The target is a sugar ABC transporter permease from Moorena sp. SIO2B7, possibly just one domain of it.

Target sequence: MSEAETNIKMIITLQDSELYEHELHEDTQALVNNPMFKEFTEDTASLMTSEQAPEGAKAFGGFLLGMLGAEVSRENLGKVFKFLGDRLGDEQLKMQIETPDGRKLNLEANSKAEFDFLYEKAKDWANTSTEVKE

Starting minibinder: DLDNLPPNMPTETMRRLIEELEEEIEEIQEEVKEIEALSKEERERLLGIRYAKYIRLFKLARAIRKLRYRLRKRQ

The predicted pose of the binder on its target:
């Protein structure tokens, strides 16, 4: 129905060594279920299941610990990045973004400052790749 | 404030702070519940307030978890 082929696919991993696994899971659920985040991701955000386990991923109750996926329009990409950055404290955030043409970028941020720097590069990367043919 | 908690807080101070943060969470949760019940147009007018409240909720929850972690380490 929607134009998923024009959306940017995101996999987001939250990590925090000072949380029990159930606390990290609850934090991830809170993000997925957050009404603002749902609006920015057009209700495509969901916890990733253990069937999609990348190497090294930990499972919790049938889900991958701290991991969620979403499909984000270019219009909303900046809003999602800003929301994630504004909520970020000193925990780690890993992100994989995939453009509709299949190009992938992996990011890892250990602080809000690092995330803000990487956000501008990732945004330009995603939009520049779309606009390179101009 | 919540992003810069003193490192050597007495144990009872941390417990009291957790209670205060939990009370703030409850207050904000009621406020956002009311906002979410509004029409789409009204929620869009309140976007900045809505956004700030959700960010605050995440930061409060994080602060409580960090305080609980510190309390557990003292055992």
């Amino acid at each position: 129905m929607s134009e998923a082929e024009t959306n940017i696919k995101m996999i987001i991993t939250l990590q925090d060594s000072e949380l029990y696994e159930h606390e990290l899971h609850e934090d991830t659920q809170a993000l997925v279920n957050n009404p603002m985040f749902k609006e920015f991701t057009e209700d495509t955000a969901s916890l990733m299941t253990s069937e999609q386990a990348p190497e090294g991923a930990k499972a919790f109750g049938g889900f991958l610990l701290g991991m969620l996926g979403a499909e984000v329009s270019r219009e909303n990409l900046g809003k999602v990045f800003k929301f994630l950055g504004d909520r970020l404290g000193d925990e780690q955030l890993k992100m994989q973004i995939e453009t509709p043409d299949g190009r992938k970028l992996n990011l890892e941020a250990n602080s809000k400052a690092e995330f803000d720097f990487l956000y501008e590069k990732a945004k330009d990367w995603a939009n520049t790749s779309t606009e390179v043919k101009e | 404030d919540l992003d810069n908690l003193p490192p050597n807080m007495p144990t009872e101070t941390m417990r009291r702070l957790i209670e205060e943060l939990e009370e703030e969470i409850e207050e904000i949760q009621e406020e956002v519940k009311e906002i979410e019940a509004l029409s789409k147009e009204e929620r869009e007018r309140l976007l900045g307030i809505r956004y700030a409240k959700y960010i605050r909720l995440f930061k409060l929850a994080r602060a409580i978890r960090k305080l609980r972690y510190r309390l557990r380490k003292r055992q």

The structures and binding outcomes here are all in silico predictions, not measurements.

In our computational screen, Y69A is predicted to leave binding unchanged. Y69, on the binder's second helix, rests against E18 in a target loop, and alanine only grazes that residue. Binder R72 also loses its hydrogen bond to target Y20, so neither contact seems essential. Only an improvement is carried forward, and the starting design remains the reference.

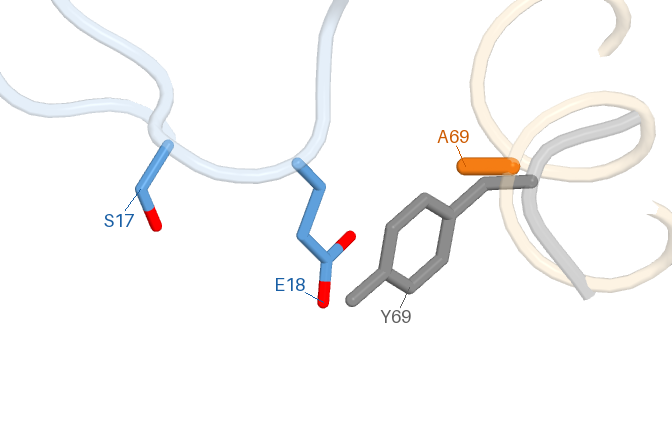
Y69A beside target S17 and E18, with the old side chain gray, the new one orange and target residues blue. Each close-up shows one of several predicted models, with close polar atoms joined by dashes; the discussion ignores those that don't recur across predictions.

The L47Y mutant is predicted to bind more strongly than the reference. On the second helix, leucine touches only target M36, whereas tyrosine reaches both M36 and F40. Binder Y51 gives up its own contact with F40, but the larger ring at 47 probably covers this hydrophobic patch better. L47Y becomes the reference.

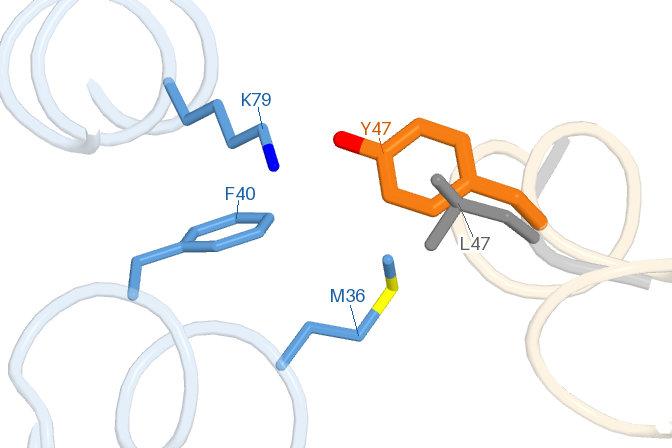
L47Y with target M36, F40 and K79.

With R50F, modelled engagement with the target fades sharply. Arginine does two jobs on this turn of the second helix, lying against target M36 and forming a salt bridge with target E39. Phenylalanine keeps only the M36 contact. The lost charge pair is the probable cause, so the arginine stays.

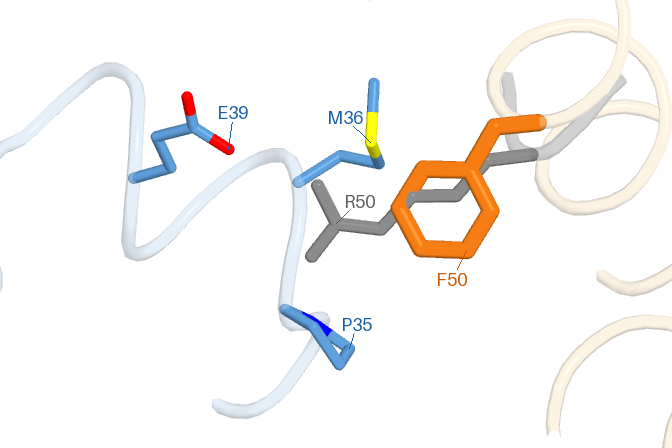
R50F with target P35, M36 and E39.

Basically, Y54S moves predicted binding neither up nor down. The tyrosine, one turn further along, covers target N34, P35, M36 and F83. Serine still touches the last two and hydrogen bonds to N34. Elsewhere, binder Y51 regains target F40, while binder K66 loses its salt bridge to target D16. The gains and losses may simply cancel.

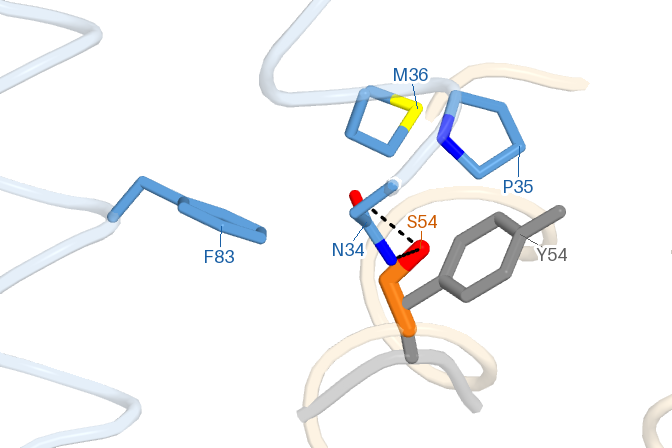
Y54S with target N34, P35, M36 and F83.

K66R is predicted to make no real difference to binding. The binder's lysine sits among three acidic residues in the target's loops, D16, E18 and D90. Arginine pairs with E18 and D90 only. Keeping a positive charge in this cluster may be enough, even without the D16 bridge.

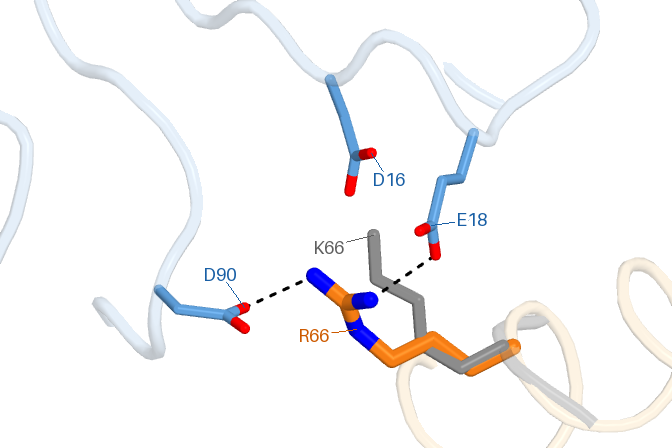
K66R with target D16, E18 and D90.

The Y69F mutant is expected to bind on par with the reference. Phenylalanine leans on target E18 just as tyrosine does, which suggests that the hydroxyl adds little here.

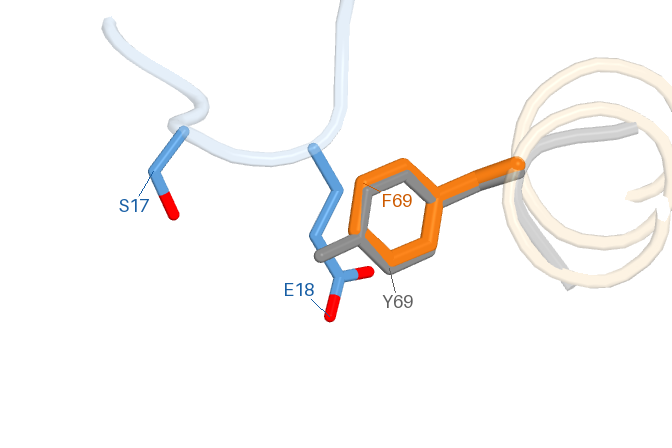
Y69F with target S17 and E18.

For Y54H, computed engagement with the target remains steady. Histidine keeps the tyrosine's contacts with target N34, P35, M36 and F83, and adds a hydrogen bond to N34. Serine makes a bond to that residue too, with no net gain in either case, so the position looks tolerant of smaller, polar side chains.

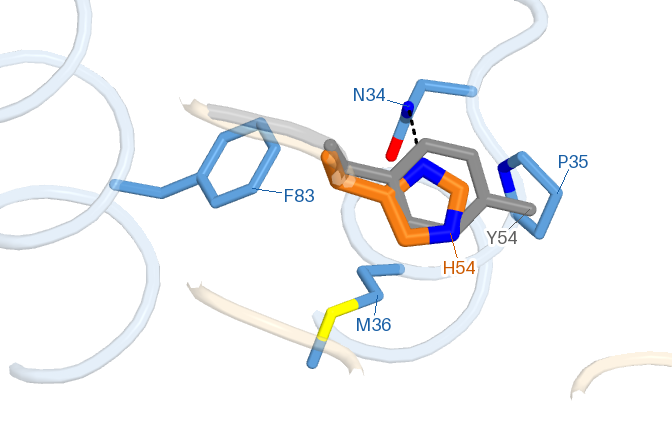
Y54H with target N34, P35, M36 and F83.

R65S leaves modelled binding about where it is. This second-helix arginine lies across target L19, E23 and D27 and forms a salt bridge with D27, while serine touches only E23. The contacts alone don't explain why that costs so little, though an exposed salt bridge often gains little over leaving both charges in water.

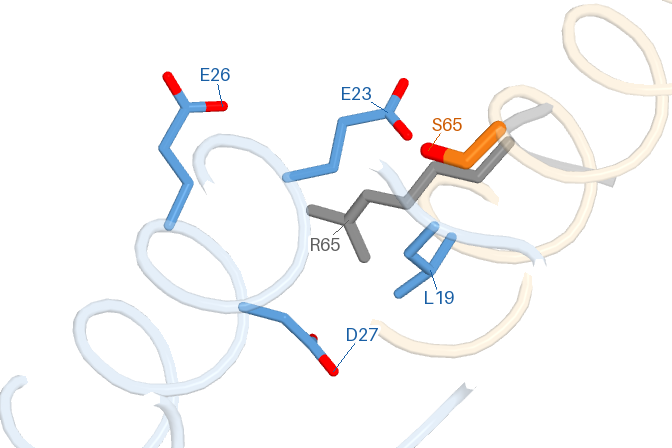
R65S with target L19, E23, E26 and D27.

In our screen, Y51E is predicted to weaken binding. The binder's tyrosine fits against target M36, F83 and D86, and hydrogen bonds to D86 and to the backbone of K82 and F83. Glutamate still touches M36 and F83 and forms a salt bridge with K82, but it loses those hydrogen bonds and puts a negative charge beside D86. The new bridge apparently cannot make up for that, and the substitution is dropped.

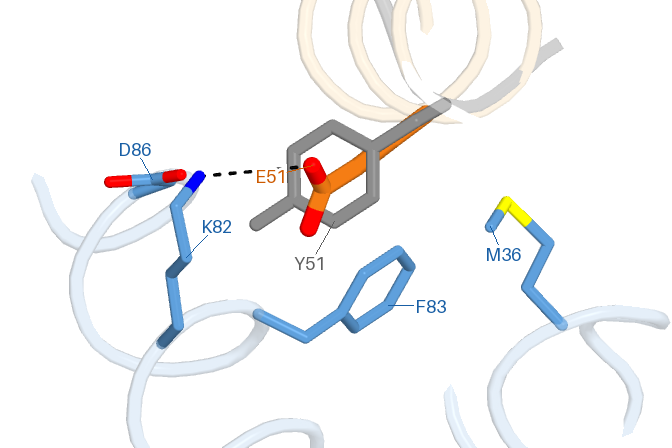
Y51E with target M36, K82, F83 and D86.

The Y69S mutant is expected to match the reference in binding. Serine swaps the ring's packing on target E18 for a hydrogen bond to that residue's backbone. With alanine, phenylalanine and serine all tolerated, binder position 69 seems to contribute little.

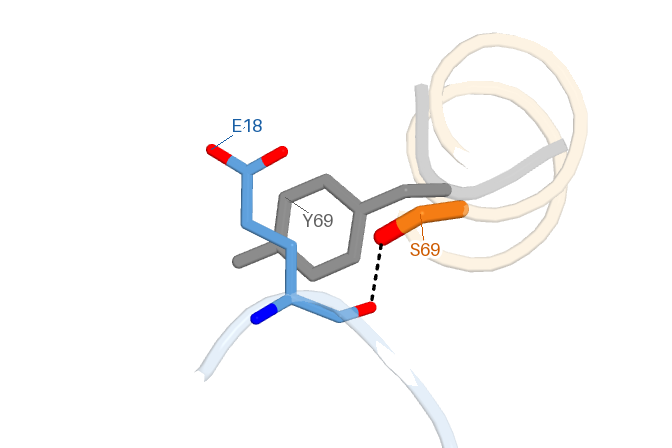
Y69S with target E18.

With E36I, predicted engagement with the target weakens. E36, on the binder's first helix, touches target P35 and sits near the like charge of target E39. Isoleucine removes that potential repulsion but makes no lasting contact with the target. Losing P35 may play a part, and the glutamate is kept.

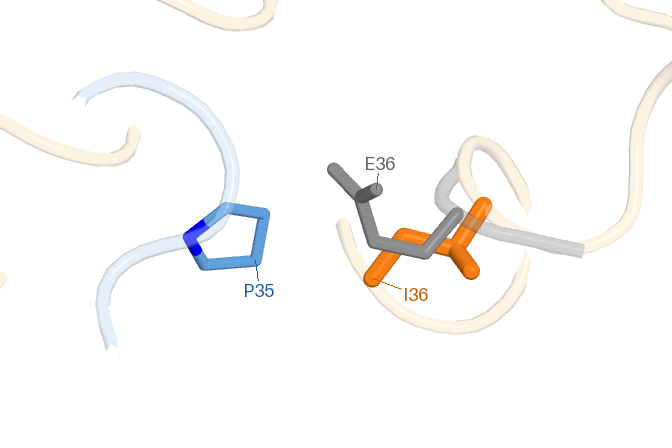
E36I with target P35.

Basically, E36W pushes predicted binding far downward. Tryptophan also removes the charge near target E39, and it does touch target P35, so a missing P35 contact cannot account for both mutants. The contacts offer no clear explanation. Perhaps binder position 36 is exposed enough to need a polar side chain, or the glutamate helps hold the binder's helices in place.

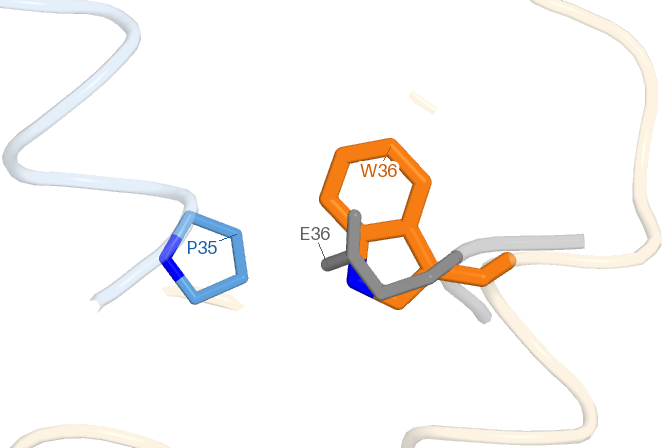
E36W with target P35.

Y51D is predicted to weaken binding severely. Aspartate gains a salt bridge with target R87, but it keeps only M36 from the tyrosine's packing, loses the hydrogen bonds and sits near the negative charge of target D86. Nearby contacts go too: binder Y54, I55 and F58 lose target N34, F83 and A30, respectively. Glutamate at least reaches F83, which may be why the shorter acid fares worse. Y51 stays.

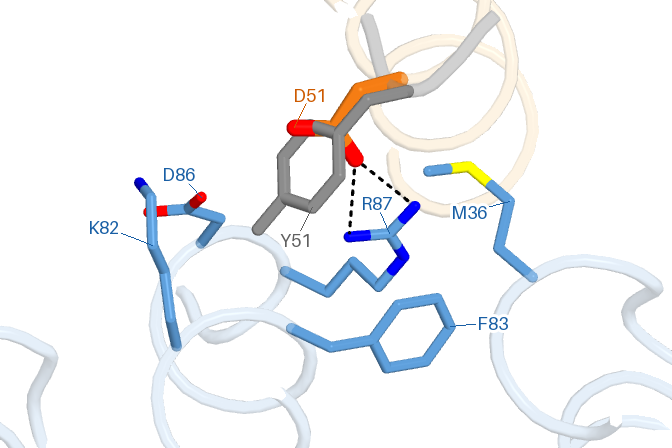
Y51D with target M36, K82, F83, D86 and R87.

The R72N mutant is expected to bind about as well as the reference. Near the binder's C-terminus, arginine packs against target Y20, hydrogen bonds to it and pairs with target E23. Asparagine retains just the hydrogen bond. As at binder position 65, a salt bridge to this acidic target helix seems dispensable. L47Y is still the reference.

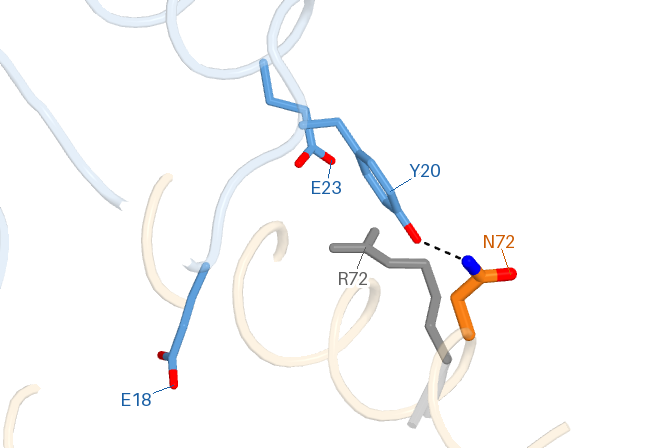
R72N with target E18, Y20 and E23.

With F58L, modelled engagement with the target intensifies. Leucine, in the middle of the second helix, touches the same target residues as phenylalanine: A30, L31, N34, F83 and R87. The differences lie around it. Binder Y51 regains target F40 but loses its bond to the K82 backbone, binder Y54 forms a backbone hydrogen bond with target N34, and binder K59 bonds to the backbone of target D86. The smaller side chain may let the helix settle more snugly. L47Y+F58L becomes the reference.

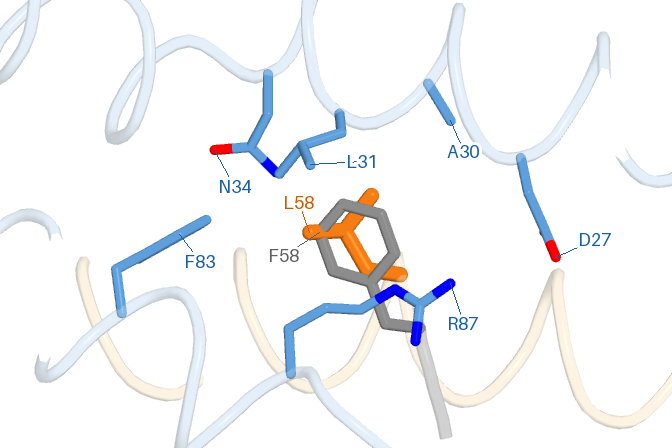
F58L with target D27, A30, L31, N34, F83 and R87.

K59D pushes predicted binding downward. The binder's lysine hydrogen bonds to the backbone of target D86 and lies along target R87, despite the like charge of target K112 nearby. Aspartate cannot donate that bond and hardly reaches R87. Binder Y54 and K66 also lose packing on target N34 and D16, and binder R65 loses a salt bridge to target E26. Reach and hydrogen bonding seem to matter more here than matching the nearby charges, so lysine stays.

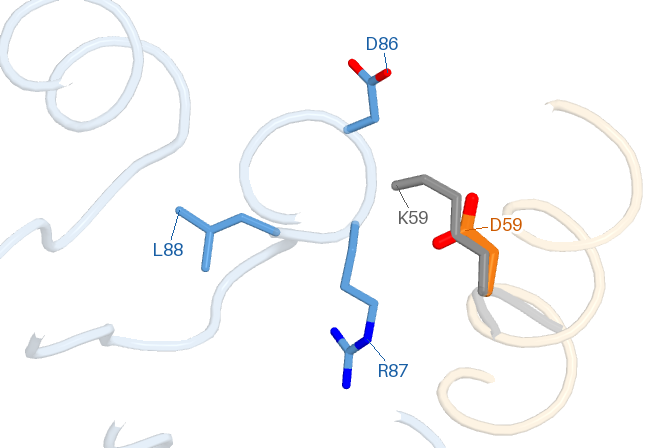
K59D with target D86, R87 and L88.

The best design overall is L47Y+F58L, which has a confidently modelled interface and is predicted to bind far better than the start.

Final sequence: DLDNLPPNMPTETMRRLIEELEEEIEEIQEEVKEIEALSKEERERLYGIRYAKYIRLLKLARAIRKLRYRLRKRQ

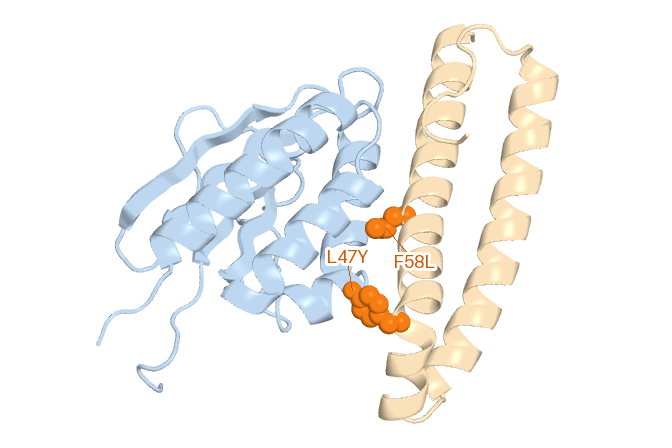
The final complex, with the target pale blue, the binder pale orange and the side chains that differ from the start as orange spheres.

The predictions favor a binder helix that covers the target's hydrophobic surface around L31, M36, F40 and F83, with side chains sized to each spot. That means tyrosine over leucine at binder position 47, leucine over phenylalanine at 58, and tyrosine at 51, where it both packs and hydrogen bonds. Beside that core, they favor arginine at binder position 50 to pair with target E39, lysine at 59 to reach the backbone of target D86, and glutamate at 36.

Binder positions 54, 65, 69 and 72 tolerate smaller side chains, at least one at a time, and 66 accepts either lysine or arginine. The substitutions to avoid, going by these predictions, are acids at 51 or 59, hydrophobic residues at 36, and trading the charge at 50 for a nonpolar ring.